Designing a minibinder against Streptomyces TolB

The target was the TolB protein from Streptomyces, or possibly one domain of it.

Target sequence: MADIDGSPATRVTHTAGDDLHPTWSPDGKYLAFNRADASGHSRLIRMRLSTLAQTAITASGSHDWAPDWSHGNRIAFSRVDSSGYARLYLVRPDGTGPHRITAARLNDKNPSWSPDGTRLVFTRGGADDGDPEHLFLVRADGTGLTQLTKSDSHDLEADWRP

Starting minibinder, 93 residues: GKVLLTQPFIARRPGEVLAMAMVYEVDEETGEQKLIPDKALLFNTEEFNEEMIEKIAEDFRKVLEEAGVSKEEAEKIIEEIRKEFEKKLKELQ

The site on the target included a strand running from R11 to T15, a largely hydrophobic patch (L20, P22, W24, L31, F33 and M47), and a more mixed surface around R35, L52 and Q54. The binder's first strand paired with that target strand, with further contacts from its second and third strands and second helix. All structures and binding outcomes here were predicted by computer, and none was measured. Mutations always refer to the binder.

Mutant 1. E16D/E28V changed two glutamates: E16 grazed target W24, and E28, in a loop, formed a salt bridge with target R11. Predicted binding went down sharply. The mutant could not be placed reliably on the target. Losing the salt bridge may have mattered, but the two mutations were not separated.

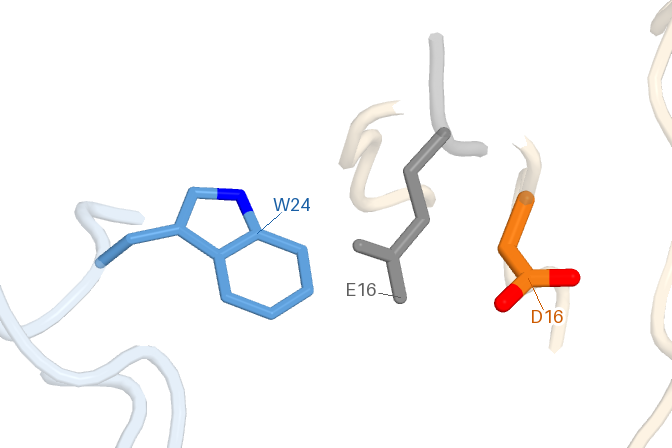
E16D near target W24, overlaid on the earlier pose, with the old side chain gray, the new one orange and target residues blue. The close-ups each come from a single predicted structure, whose polar contacts are dashed; the text counts only contacts that most of the models share.

Mutant 2. V3I/E28R altered first-strand V3, which brushed target R11, and that arginine's salt-bridge partner. The modeled complex suggested looser binding than for the running best. I3 still only brushed target R11, and R28 found no lasting partner. Both replacements of E28 removed its negative charge, a plausible shared cause, although neither was tested alone.

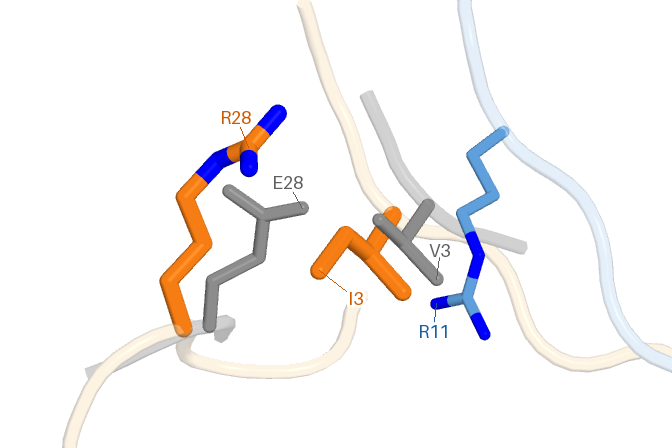
V3I and E28R with target R11.

Mutant 3. Q33M replaced a third-strand glutamine that hydrogen-bonded to target R35. With it in place, the binder was expected to bind better, and this became the running best. M33 lay against target R35, while binder P8 gained target A16 and G17 and a few other contacts lapsed. Methionine probably suited the hydrocarbon stretch of the arginine side chain.

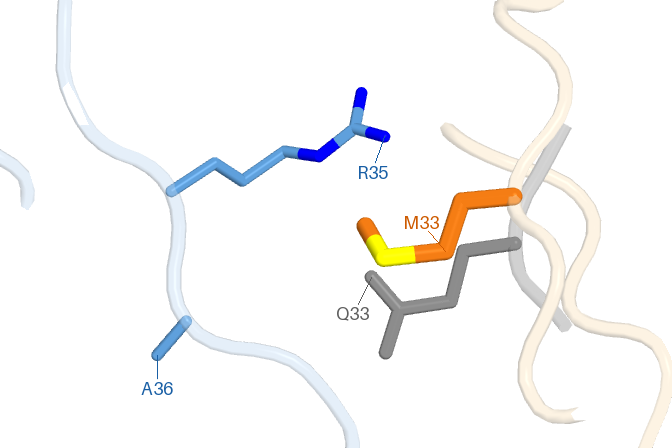
Q33M with target R35 and A36.

Mutant 4. L5R/F9M changed the first strand, where L5 skimmed target T13 and T15, and F9 covered target L20, P22, L31, F33 and M47. Computed binding went up, and both mutations were kept. R5 hydrogen-bonded to target T13 and rested on T15, while M9 retained target L20, P22 and F33. Either arginine's polar reach or methionine's flexibility could have helped.

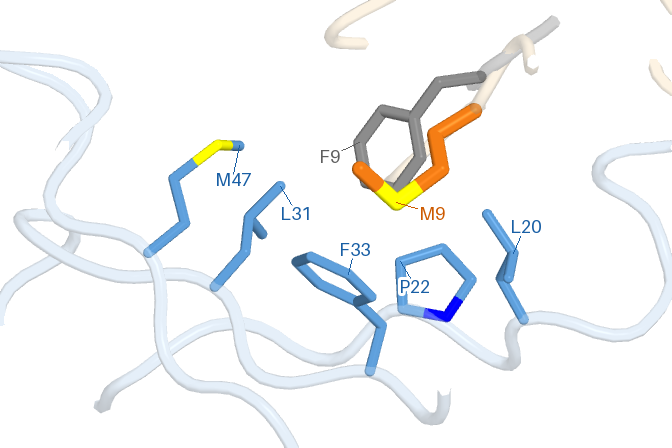
F9M among target L20, P22, L31, F33 and M47.

Mutant 5. In T6P/E16L, the original T6 paired its backbone with target T13 and T15 and hydrogen-bonded to H14, while E16 leaned on target W24. The model suggested looser binding than for the running best. The binder shifted, P6 touched target V12 without those hydrogen bonds, and L16 made no steady contact. Proline lacks a backbone NH and threonine's hydroxyl, so it probably disturbed the strand pairing.

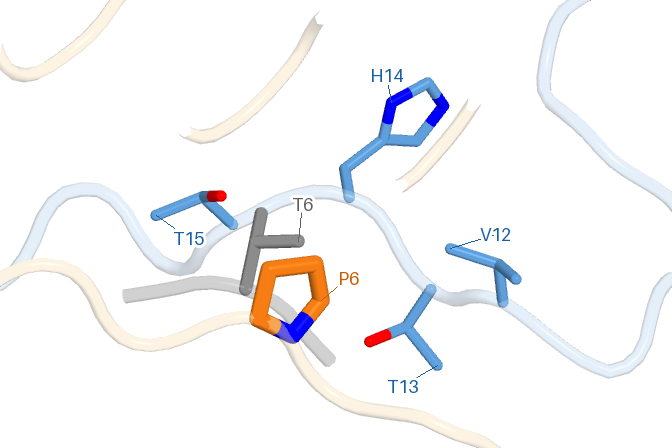
T6P with target V12, T13, H14 and T15.

Mutant 6. T6P/Q7M changed the same strand-pairing threonine and its neighbor Q7, which touched target T15 and L20 and hydrogen-bonded to the A16 backbone. This binder was expected to bind worse. P6 made only glancing contact, and M7 lay against target L20, F33 and R35. The new packing apparently did not repay the lost hydrogen bonds.

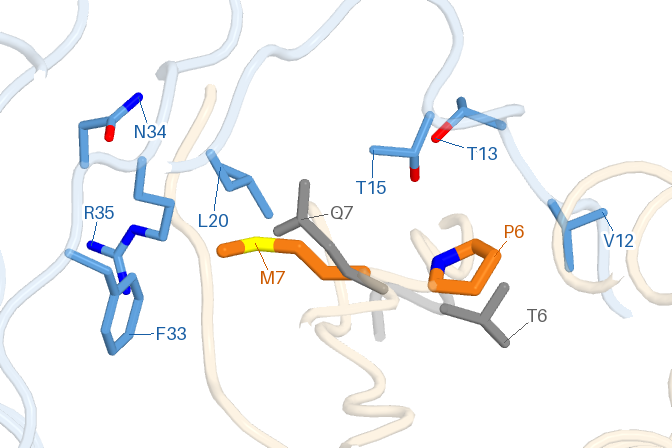
T6P and Q7M with target T13, T15, L20, F33 and R35.

Mutant 7. Q7M/M20V replaced Q7, which met target T15, A16 and L20, and second-strand M20, which rested on target L31. Predicted binding went down. M7 turned to target F33 and R35, V20 scarcely reached target L31, and binder T6 lost its hydrogen bond to target H14. Lost polar contacts or the shorter valine could have been responsible.

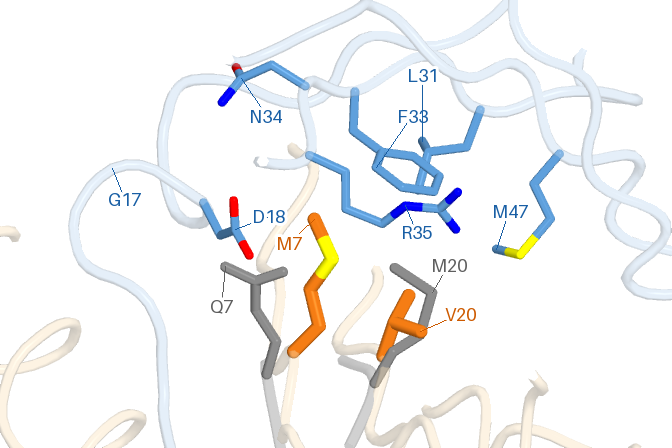
Q7M and M20V with target L31, F33, R35 and M47.

Mutant 8. L35N replaced a third-strand leucine that sat against target L52. The modeled complex suggested much looser binding than for the running best. N35 touched and hydrogen-bonded to target Q54 instead, and binder L42 also lost target L52. A hydrogen bond that competes with water was probably a poor trade for this cluster of leucines.

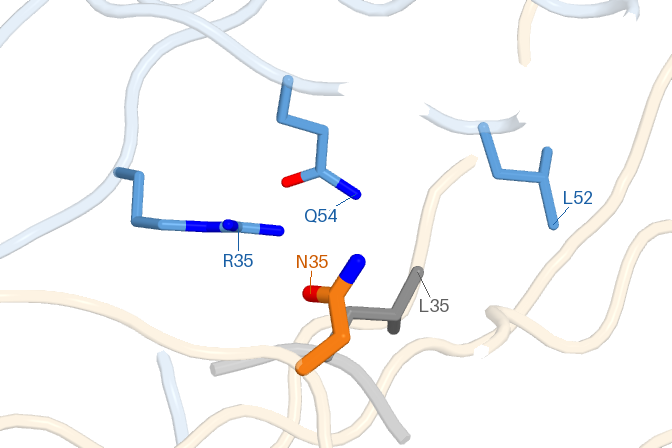
L35N with target R35, L52 and Q54.

Mutant 9. Q7E/A11K put charges in place of Q7, which contacted target T15, A16 and L20, and A11, which nestled against target P22, W24 and L31. The binder was predicted to bind far worse. No reliable pose emerged. A long, charged lysine likely fitted badly in alanine's hydrophobic niche, though E7 may have contributed.

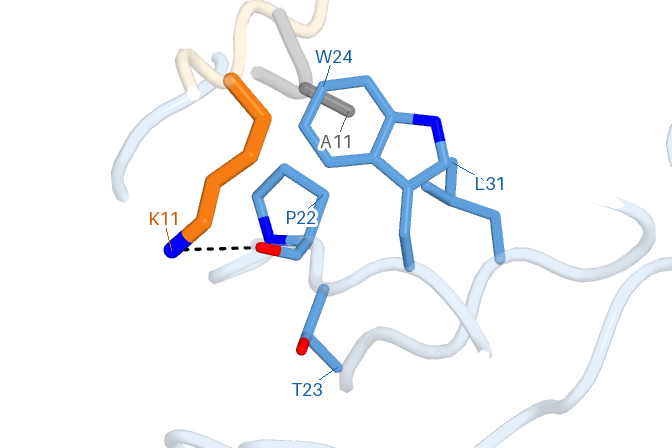
A11K with target P22, T23, W24 and L31.

Mutant 10. K39S shortened a loop lysine that had no lasting contact with the target. Computed binding fell steeply. The binder's placement became uncertain, and the contacts offered no explanation.

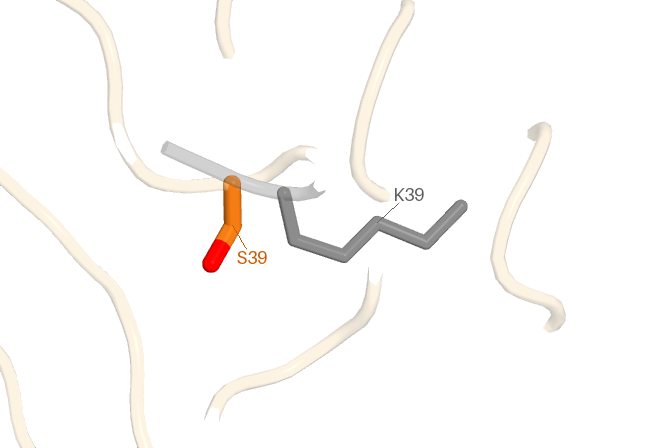
K39S overlaid on the earlier pose, with no target residue near enough to draw.

Mutant 11. T6P alone replaced the threonine bonded to target T13, H14 and T15. The model pointed to much looser binding than for the running best. P6 touched only target V12, and binder K2 lost its backbone bond to target R11. This isolated the proline's effect and supported disrupted strand pairing as the cause.

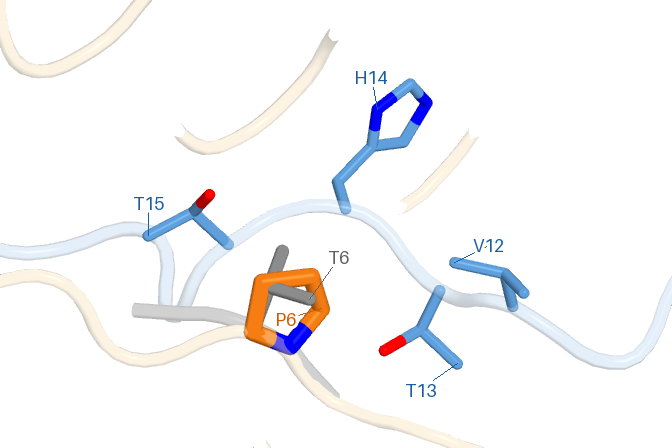
T6P beside target V12 through T15.

Mutant 12. P8V/I10V changed first-strand P8, which lay on target H14 and G17, and I10, which grazed target P22. With both in place, the binder was expected to bind better, and it became the running best. The valines touched the target only lightly, but binder T6 gained a backbone hydrogen bond to target H14, while binder R5 and Q7 each lost a hydrogen bond. Valine favors strands and may have made this one more regular, though neither mutation was tested alone.

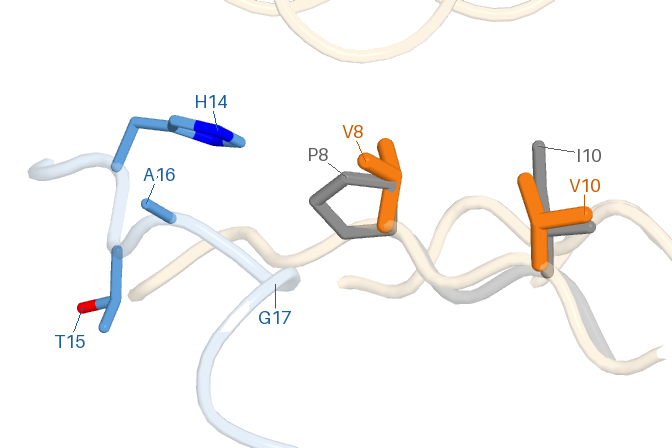
P8V and I10V with target H14, T15, A16 and G17.

Mutant 13. T6P/F43M replaced T6, still bonded to target T13 through T15, and fourth-strand F43, which had no steady target partner. Predicted binding dropped sharply. The binder moved, P6 paired with target A16, and binder K2 and L4 lost their backbone bonds to target R11. M43 stayed out of contact. The first strand seemed to have slipped out of register.

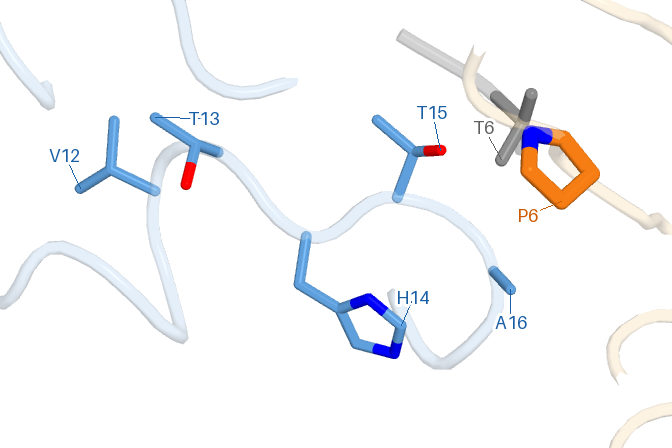
T6P with target V12 through A16.

Mutant 14. T6P alone removed the same hydrogen-bonding threonine from the running best. The modeled complex suggested far looser binding. The binder again shifted to pair P6 with target A16, and E28 lost its salt bridge to target R11. F43M was therefore not needed for the slip.

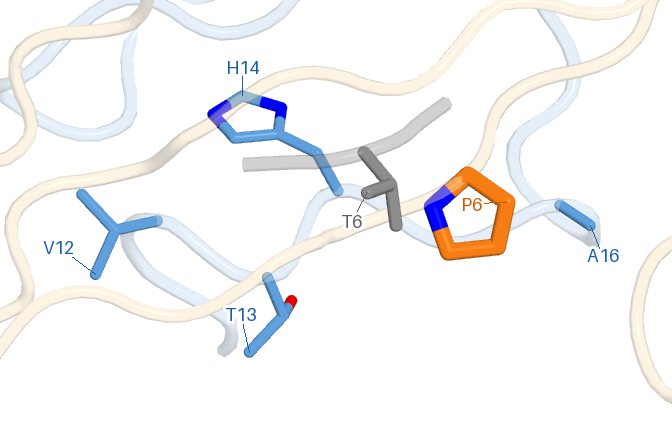
T6P with target V12, T13, H14 and A16.

Mutant 15. T6P/D38A changed the strand-pairing T6 and a loop aspartate without steady target contact. Binding was expected to be about the same, and the running best stood. P6 touched target V12 and made backbone hydrogen bonds to T15 and A16, binder L4 gained one to target T13, and A38 brushed target L52. D38A apparently offset the proline's cost, perhaps by permitting an alternative pairing, but its own faint contact did not explain how.

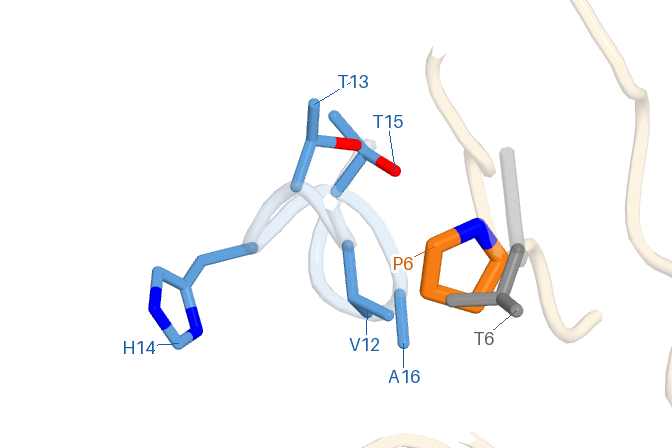
T6P alongside target V12, T13, H14, T15 and A16.

Mutant 16. K39S replaced the loop lysine, still without a steady target partner, in the running best. Predicted binding went down. S39 made no lasting contact either, but binder R5 and Q7 lost target T15, and binder L35 lost target L52, despite new polar contacts elsewhere. An indirect effect on the binder's fold could account for both K39S results.

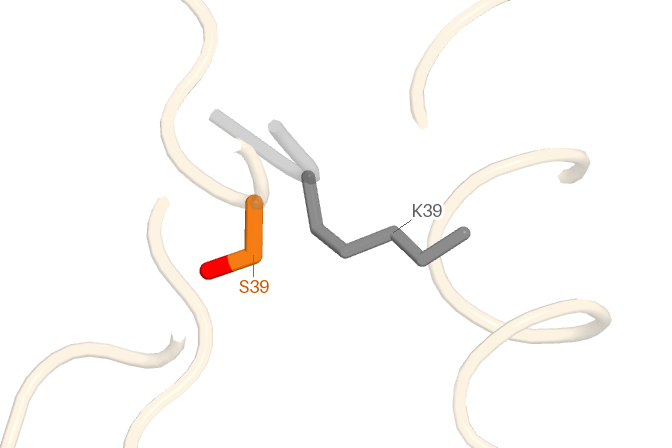
K39S, with no target residue close enough to show.

The best design overall was mutant 12, carrying L5R/P8V/F9M/I10V/Q33M. It was predicted to bind far better than the starting design, with a confidently modeled interface.

Final sequence: GKVLRTQVMVARRPGEVLAMAMVYEVDEETGEMKLIPDKALLFNTEEFNEEMIEKIAEDFRKVLEEAGVSKEEAEKIIEEIRKEFEKKLKELQ

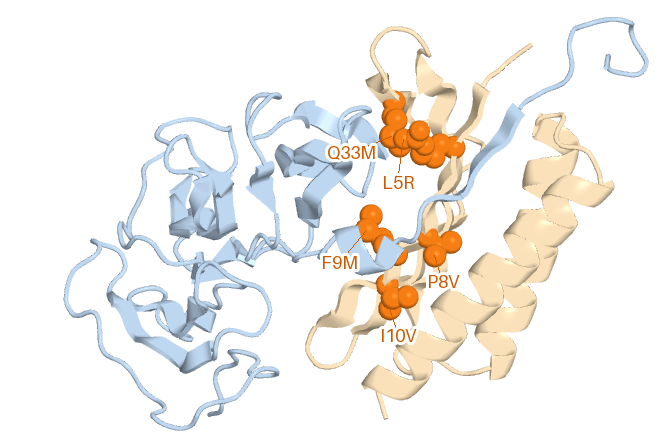
The final complex, with the target pale blue, the binder pale orange and side chains that differ from the start as orange spheres.

The predictions favored a binder strand paired along target R11 to T15 through the backbones of K2, L4 and T6, with threonine also hydrogen-bonding to target H14. On that strand they favored arginine at 5 together with methionine at 9, and valines at 8 and 10. Binder M9, small A11, L18 and M20 covered the hydrophobic patch, while I77 and I81 met target H14. Nonpolar side chains were also preferred at 33, against target R35, and at 35, against target L52.

The predictions argued against proline at 6, tolerated only alongside D38A, as well as asparagine at 35 and serine at 39. Less certainly, because those mutations came in pairs, they favored keeping glutamine at 7, a small uncharged residue at 11, and an acidic residue at 28 facing target R11.